Fitting a nanobody to a nuclear transport factor 2 family protein

A binder at this site faces a mixed chemical surface: aromatic rings and small nonpolar side chains lie among charges of both signs, spread over helices and loops. The target is a nuclear transport factor 2 family protein from Tsuneonella, and the binder is a nanobody of 117 residues. All structures and binding outcomes here come from computer models, not measurements.

Target sequence: MRRLRLLPFFERKPSKVALTRAFVDALNARDFAAVERMLTPTMTYRDTANYPIGPRDRYLEALRRIFEIVPDMKIVFDSVTPKGSDVLCRGRIVSDDPAECVEGLWKVTFHGDQLCEIHSYREGNARPLRRVLEH

Starting binder: QVQLVESGGGLVQAGDSLRLSCAASGRTFIIFRMGWFRQAPGKERERVASIDVFDGDTDYADSVKGRFTISRDNAKRTLYLQMNTLKPEDTAVYYCAASNIFAGSYWGQGTQVTVSS

Folding the sequences together gives this model.
């Protein structure tokens, strides 16, 4: 049994694309323990207006609140493309509430195998994530 | 966590084909690479083939190149190994395996493949 946990047994490490897709899937699964492990403690999320949410614990709080407000929210990446040392994603936020549906771009920056910056460029007048922290 | 269940093993003759399947369930979203290992009696477990879940990058052991093809069905979360032109030397227990993004690993219980001459 212990030998079945040898690392790295395929002689491959996850690509930044794989890390990015796993992060979105963890968000959609509401697996906050996995999400937390994927983020550096000092990470920053930035919205279209370049407004920061950080560090990690503050960003996790914002995520918990938006998923409570929009429980059916799903993030769908239509493309995930390496761009230098970053990853550029094109995608959509989907919900039964049309006011919560948006298209956008996300740029993800890494420190090692963890995400250290997420910059969201959302189209339209959808609620900025920072608003959920203003209570 | 992640559970892996192999199927499709059996007894065949040299030159025959066989397709192995591996069904994945549980927290599969953290898996980035899946593959097959095999262990013949008295030998160490060896890598056979692997595939990246997201971009489809494949890797094969030299002993199986051109004869085996790894693939997966994203919708069914099922991994396949198509084994053609089987040889007695391919006789082994075949294990499905997966790597997660946190350096963890998962193994199935194995399926026997026996190739008689």
């Amino acid at each position: 049994m212990r030998r079945l946990r040898l690392l790295p047994f395929f002689e491959r490490k996850p690509s930044k694309v794989a890390l990015t897709r796993a992060f979105v899937d963890a968000l959609n699964a509401r697996d906050f323990a996995a999400v937390e492990r994927m983020l550096t403690p000092t990470m920053t999320y930035r919205d279209t207006a370049n407004y920061p949410i950080g560090p990690r614990d503050r960003y996790l709080e914002a995520l918990r609140r938006i998923f409570e407000i929009v429980p059916d929210m799903k993030i769908v990446f239509d493309s995930v493309t390496p761009k230098g040392s970053d990853v550029l994603c094109r995608g959509r936020i989907v919900s039964d509430d049309p006011a919560e549906c948006v298209e956008g771009l996300w740029k993800v920056t890494f420190h090692g195998d963890q995400l250290c910056e997420i910059h969201s460029y959302r189209e339209g007048n959808a609620r900025p994530l920072r608003r959920v922290l203003e209570h | 966590q992640v559970q892996l269940v192999e199927s499709g093993g059996g007894l065949v003759q040299a030159g025959d084909s066989l397709r192995l399947s591996c069904a994945a369930s549980g927290r599969t979203f953290i898996i980035f690479r899946m593959g097959w290992f095999r262990q013949a009696p008295g030998k160490e477990r060896e890598r056979v083939a692997s595939i990246d879940v997201f971009d489809g990058d494949t890797d094969y052991a030299d002993s199986v190149k051109g004869r085996f093809t790894i693939s997966r069905d994203n919708a069914k979360r099922t991994l396949y190994l198509q084994m053609n032109t089987l040889k007695p030397e391919d006789t082994a227990v075949y294990y499905c395996a997966a790597s997660n993004i946190f350096a963890g690993s998962y193994w199935g219980q194995g399926t026997q493949v026996t190739v008689s001459s």

Numbering is sequential along each chain, not an antibody scheme. Each candidate makes replacements in the current lead, the best binder so far.

Is the Arg27Tyr variant expected to bind the target less or more avidly than the starting design? Prediction: about equally avidly. In CDR1, a salt bridge to target Asp31 gives way to a hydrogen bond and packing with the same residue. The exchange seems even, and Arg27 stays.

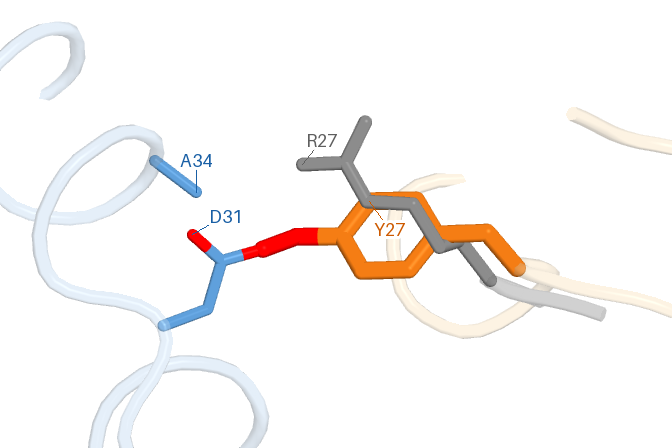
Arg27Tyr beside target Asp31 and Ala34, with the old side chain gray, the new one orange and target residues blue. Here and below, any dashes link polar atoms that lie close in one sampled model; some don't hold up in repeat predictions, and the text doesn't count them.

Would Phe32Tyr/Ser99Tyr/Ala103Trp likely compromise the binder's hold on the target? Prediction: yes, severely. Beforehand, Phe32 in CDR1 rests against target Arg12, Lys13 and Pro14, while in CDR3 Ser99 meets target Phe10 and Ala103 has no steady partner. The candidate cannot be placed reliably on the target. Added bulk may be responsible, but no single replacement can be blamed.

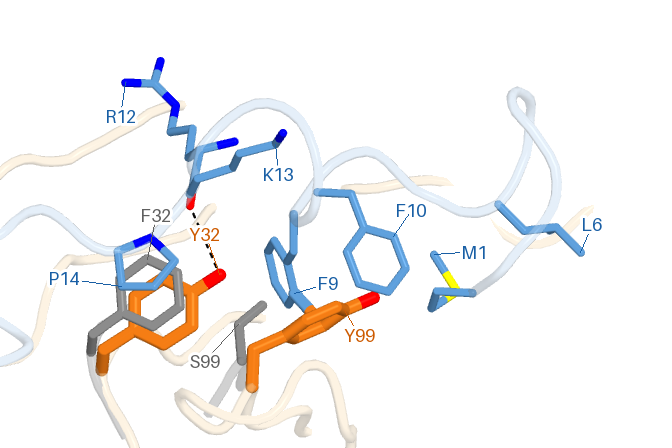
Phe32Tyr and Ser99Tyr near target Phe9, Phe10, Arg12, Lys13 and Pro14.

Would Phe29Tyr help or hurt the interaction? Prediction: help, greatly. This CDR1 ring still lies against target Asp25, Ala26, Ala29 and Asp31, and now also hydrogen bonds to Asp31. The hydroxyl probably gives that carboxylate a partner at no cost in packing. This candidate becomes the current lead.

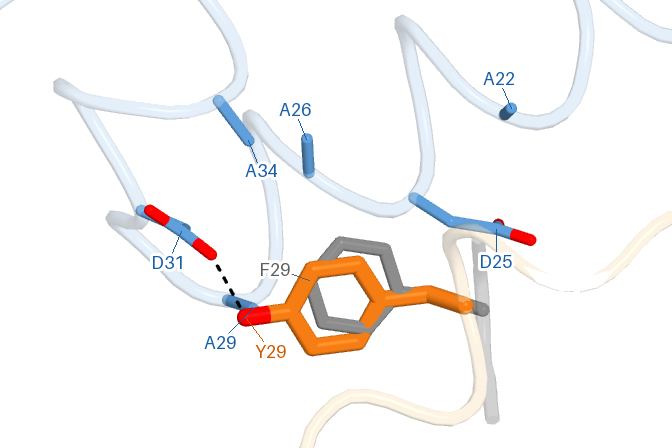
Phe29Tyr with target Asp25, Ala26, Ala29 and Asp31.

Should we expect the Ile101Trp variant to bind less or more avidly than the current lead? Prediction: far less avidly. Ile101 in CDR3 nestles among target Pro14, Leu19, Ala22 and Met38. With tryptophan, no dependable binding arrangement emerges, suggesting that the indole is too large for this nonpolar patch.

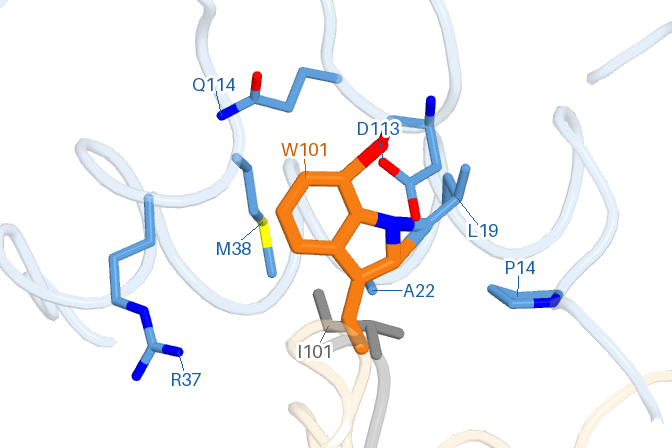
Ile101Trp among target Pro14, Leu19, Ala22 and Met38.

Would Tyr29Glu/Phe54Trp/Asp57Glu likely loosen the binder's hold? Prediction: yes, likely loosening it. Glu29 loses the hydrogen bond to target Asp31 and sets a negative charge beside it, a plausible penalty. In CDR2, the ring at 54 shifts from target Ala18 and Arg21 to Arg21 and Asp25, while Glu57 keeps the salt bridge to target Arg12. Their separate effects are unknown.

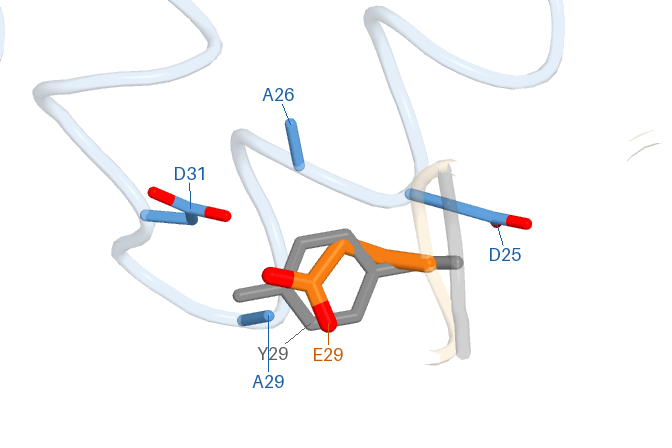
Tyr29Glu beside target Asp25, Ala26, Ala29 and Asp31.

Would Arg33Trp/Ile101Leu/Ser105Lys help or hurt the interaction? Prediction: hurt. Trp33 in CDR1 removes a positive charge near target Arg12 and hydrogen bonds to the backbone of target Phe9. In CDR3, Lys105 keeps serine's contact with target Phe10. Leu101, however, loses target Leu19 and Met38, and this thinner packing may outweigh any gain.

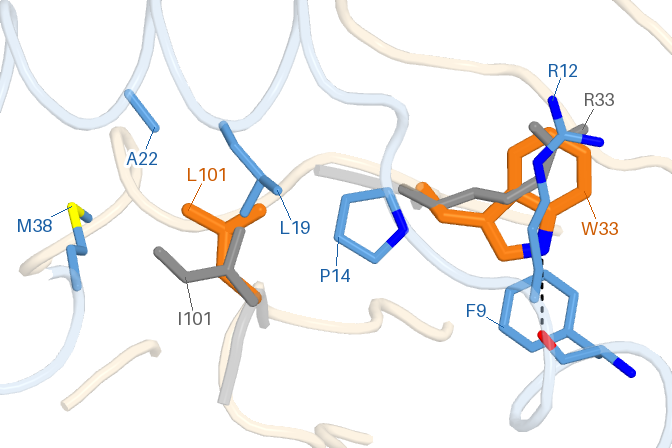
Ile101Leu and Arg33Trp with target Phe9, Arg12, Pro14, Leu19, Ala22 and Met38.

Is the Tyr29Asn/Ile30Thr/Phe54Tyr variant expected to bind less or more avidly than the current lead? Prediction: about equally avidly. Asn29 preserves the hydrogen bond to target Asp31 with less packing, and neighboring position 30 only grazes the target either way. Tyr54 adds contact with target Ala22 and a hydrogen bond to target Asp25. Gains and losses may cancel, and the lead is unchanged.

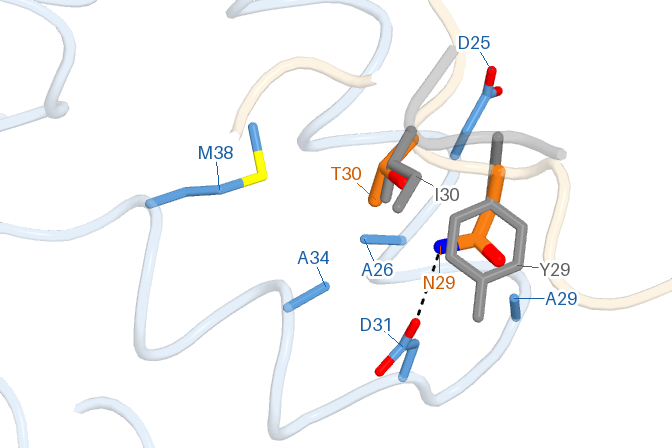
Tyr29Asn and Ile30Thr near target Asp25, Asp31, Ala34 and Met38.

Would Gly35Asn likely compromise the hold on the target? Prediction: yes, severely. Both residues at this CDR1 position merely brush target Phe9, so the contacts do not explain the loss. Perhaps the nanobody has little room for a side chain here.

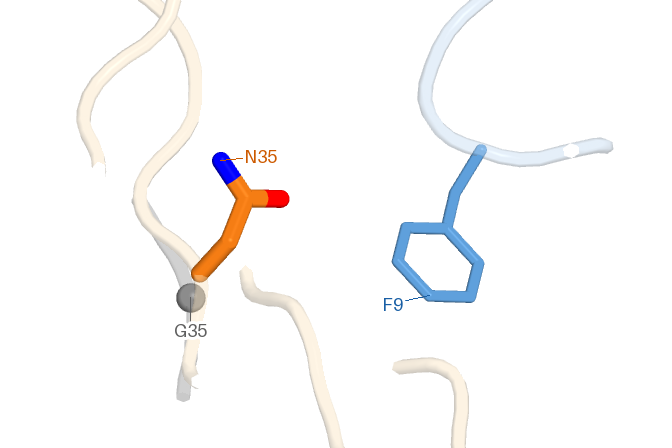
Gly35Asn near target Phe9.

Would Gly35Arg/Phe102Asp/Ser105Ala help or hurt? Prediction: hurt, badly. In the lead, Gly35 skims target Phe9, Phe102 in CDR3 leans on target Arg37 and Met38, and Ser105 meets target Phe10. The candidate yields no trustworthy complex. Crowding at 35 and trading a ring for a charge at 102 are both possible causes.

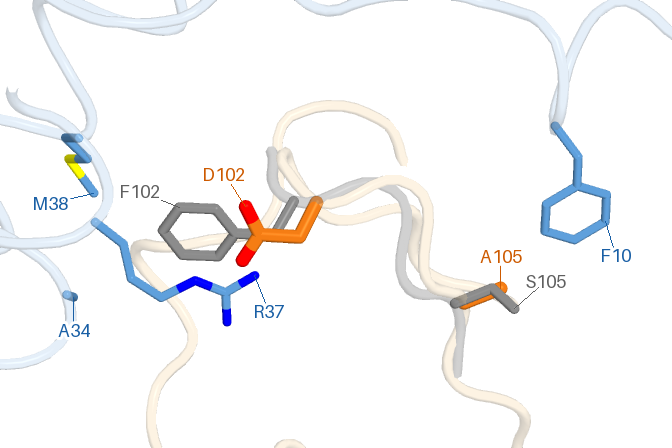
Phe102Asp and Ser105Ala, laid onto the earlier design's pose, with target Phe10, Ala34, Arg37 and Met38.

Should we expect the Ile101Lys variant to bind less or more avidly than the current lead? Prediction: far less avidly. Isoleucine's partners, target Pro14, Leu19, Ala22 and Met38, are all nonpolar, and the lysine variant finds no convincing placement. Burying a charge among them is probably too costly.

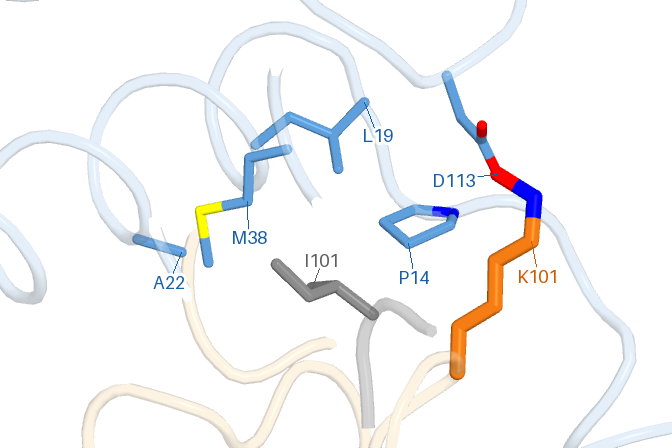
Ile101Lys with target Pro14, Leu19, Ala22, Met38 and Asp113.

Would Tyr29Asn/Asp52Glu/Phe54Tyr likely weaken the binder's hold? Prediction: unlikely; the hold would probably tighten. Asn29 and Tyr54 again hydrogen bond to target Asp31 and Asp25, respectively. In CDR2, Asp52 has no steady contact, but the longer Glu52 forms a salt bridge to target Arg12, taking over from binder Asp57 and Asp59. Comparison with Tyr29Asn/Ile30Thr/Phe54Tyr points toward Glu52, although retaining Ile30 may also matter. All three replacements enter the current lead.

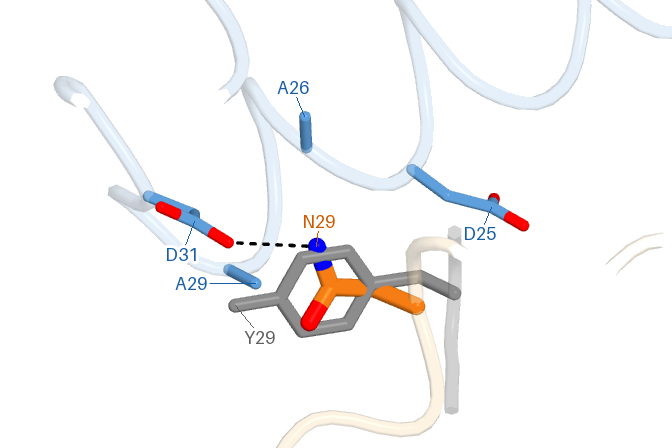
Tyr29Asn with target Asp25, Ala26, Ala29 and Asp31.

Would Met34Tyr help or hurt the interaction? Prediction: neither, really. This CDR1 position makes only glancing contact with target Phe9 before and after, so the ring seems to add little. Met34 stays.

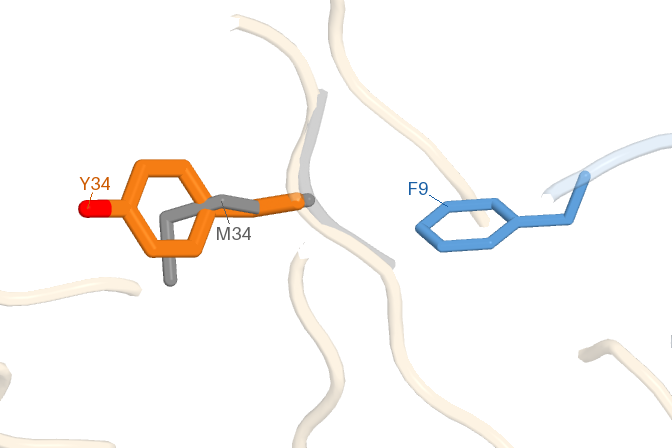
Met34Tyr near target Phe9.

Is the Arg33Leu/Ser99Arg/Ile101Val variant expected to bind less or more avidly than the current lead? Prediction: more avidly. Leu33 still rests on target Phe9 and Arg12, giving up hydrogen bonds to their backbone but removing a like charge beside Arg12. Where Ser99 hardly reaches the target, Arg99 lies along target Phe9 and Phe10 and hydrogen bonds to their backbone and that of Arg12. Val101 keeps target Pro14 and Leu19 but loses Ala22 and Met38. A better placed arginine may explain the gain, though no replacement is tested alone. Together they form the new lead.

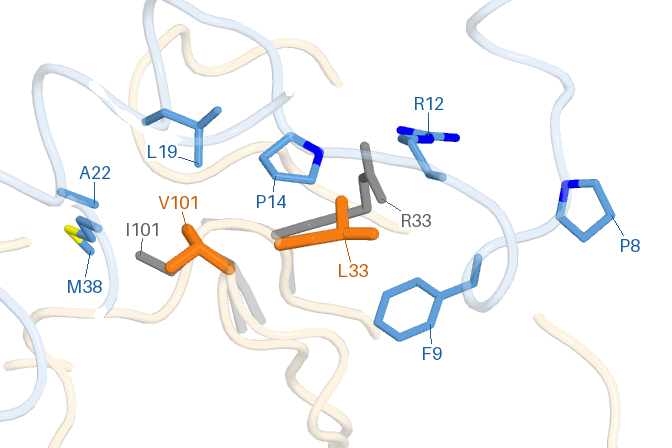
Ile101Val and Arg33Leu with target Phe9, Arg12, Pro14 and Leu19.

Would Met34Asn/Glu52Tyr/Val101Ser likely compromise the hold? Prediction: yes, severely. No reliable complex emerges. Tyrosine cannot reproduce Glu52's salt bridge to target Arg12, and serine offers target Pro14 and Leu19 less nonpolar surface than valine. Either could matter, as could replacing Met34, despite its faint contact with target Phe9.

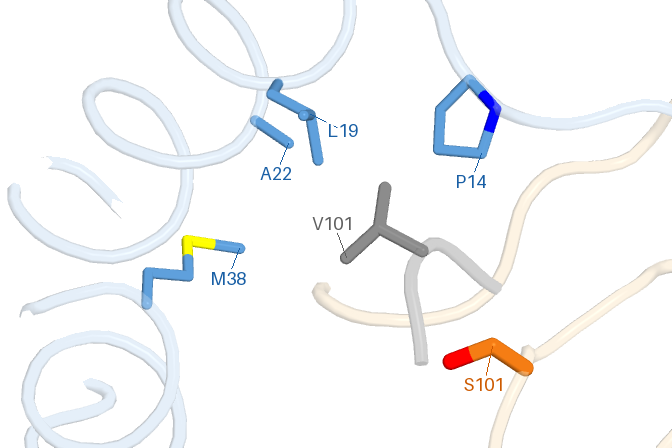
Val101Ser, laid onto the earlier design's pose, with target Pro14, Leu19, Ala22 and Met38.

Would Asn29Asp/Tyr54Arg/Ser105Arg help or hurt the interaction? Prediction: hurt. Asp29 exchanges a hydrogen bond to target Asp31 for a like charge beside it. Arg54 makes a salt bridge to target Asp25 but loses target Ala18, and Arg105 keeps contact with target Phe10. Repulsion at 29 is a reasonable suspect, as with glutamate earlier, though losing the ring at 54 may contribute.

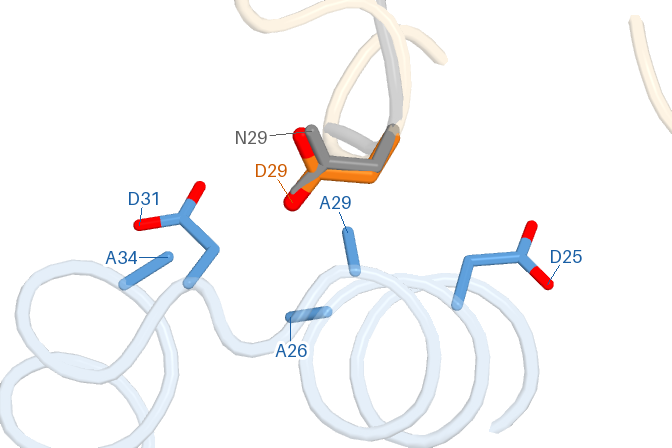
Asn29Asp beside target Asp25, Ala26, Ala29 and Asp31.

Should we expect the Tyr54Leu variant to bind less or more avidly than the current lead? Prediction: far less avidly. Leucine keeps target Ala18 and Arg21 and picks up Val17, but loses Ala22 and Asp25, including the hydrogen bond. Tyrosine's flat ring and polar tip apparently span this target helix in a way leucine cannot.

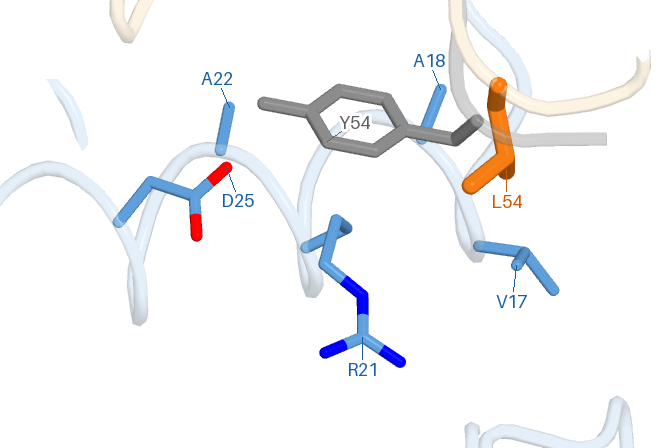
Tyr54Leu with target Val17, Ala18, Arg21, Ala22 and Asp25.

The best design overall carries Phe29Asn/Arg33Leu/Asp52Glu/Phe54Tyr/Ser99Arg/Ile101Val. It is predicted to bind far better than the starting design, and its interface is modelled with confidence.

Final binder: QVQLVESGGGLVQAGDSLRLSCAASGRTNIIFLMGWFRQAPGKERERVASIEVYDGDTDYADSVKGRFTISRDNAKRTLYLQMNTLKPEDTAVYYCAARNVFAGSYWGQGTQVTVSS

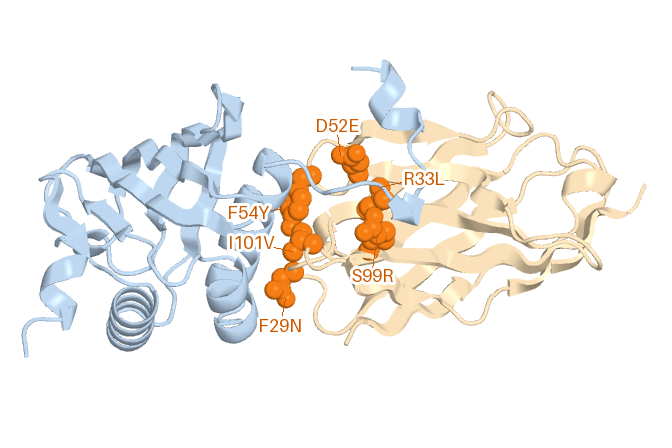
The whole final complex, with the target pale blue, the binder pale orange and side chains that differ from the start as orange spheres.

Along the target's acidic stretch, the predictions favor neutral hydrogen bond donors: tyrosine or asparagine at binder position 29 for target Asp31, and tyrosine at 54 for target Asp25. Around target Arg12, they favor glutamate at binder position 52, uncharged leucine at 33 and arginine at 99 reaching the target backbone, although these were only tested in combinations. Binder position 101 suits a compact, branched nonpolar side chain, isoleucine or valine. Binder framework residues Phe37 and Trp107 cover the target's Phe9 and Phe10 pair, while binder Phe32 and Phe102 add aromatic packing.

The predictions argue against tryptophan or lysine at binder position 101, leucine at 54 and larger residues in place of Gly35. Less certainly, they also disfavor an acid at 29, where it faces target Asp31.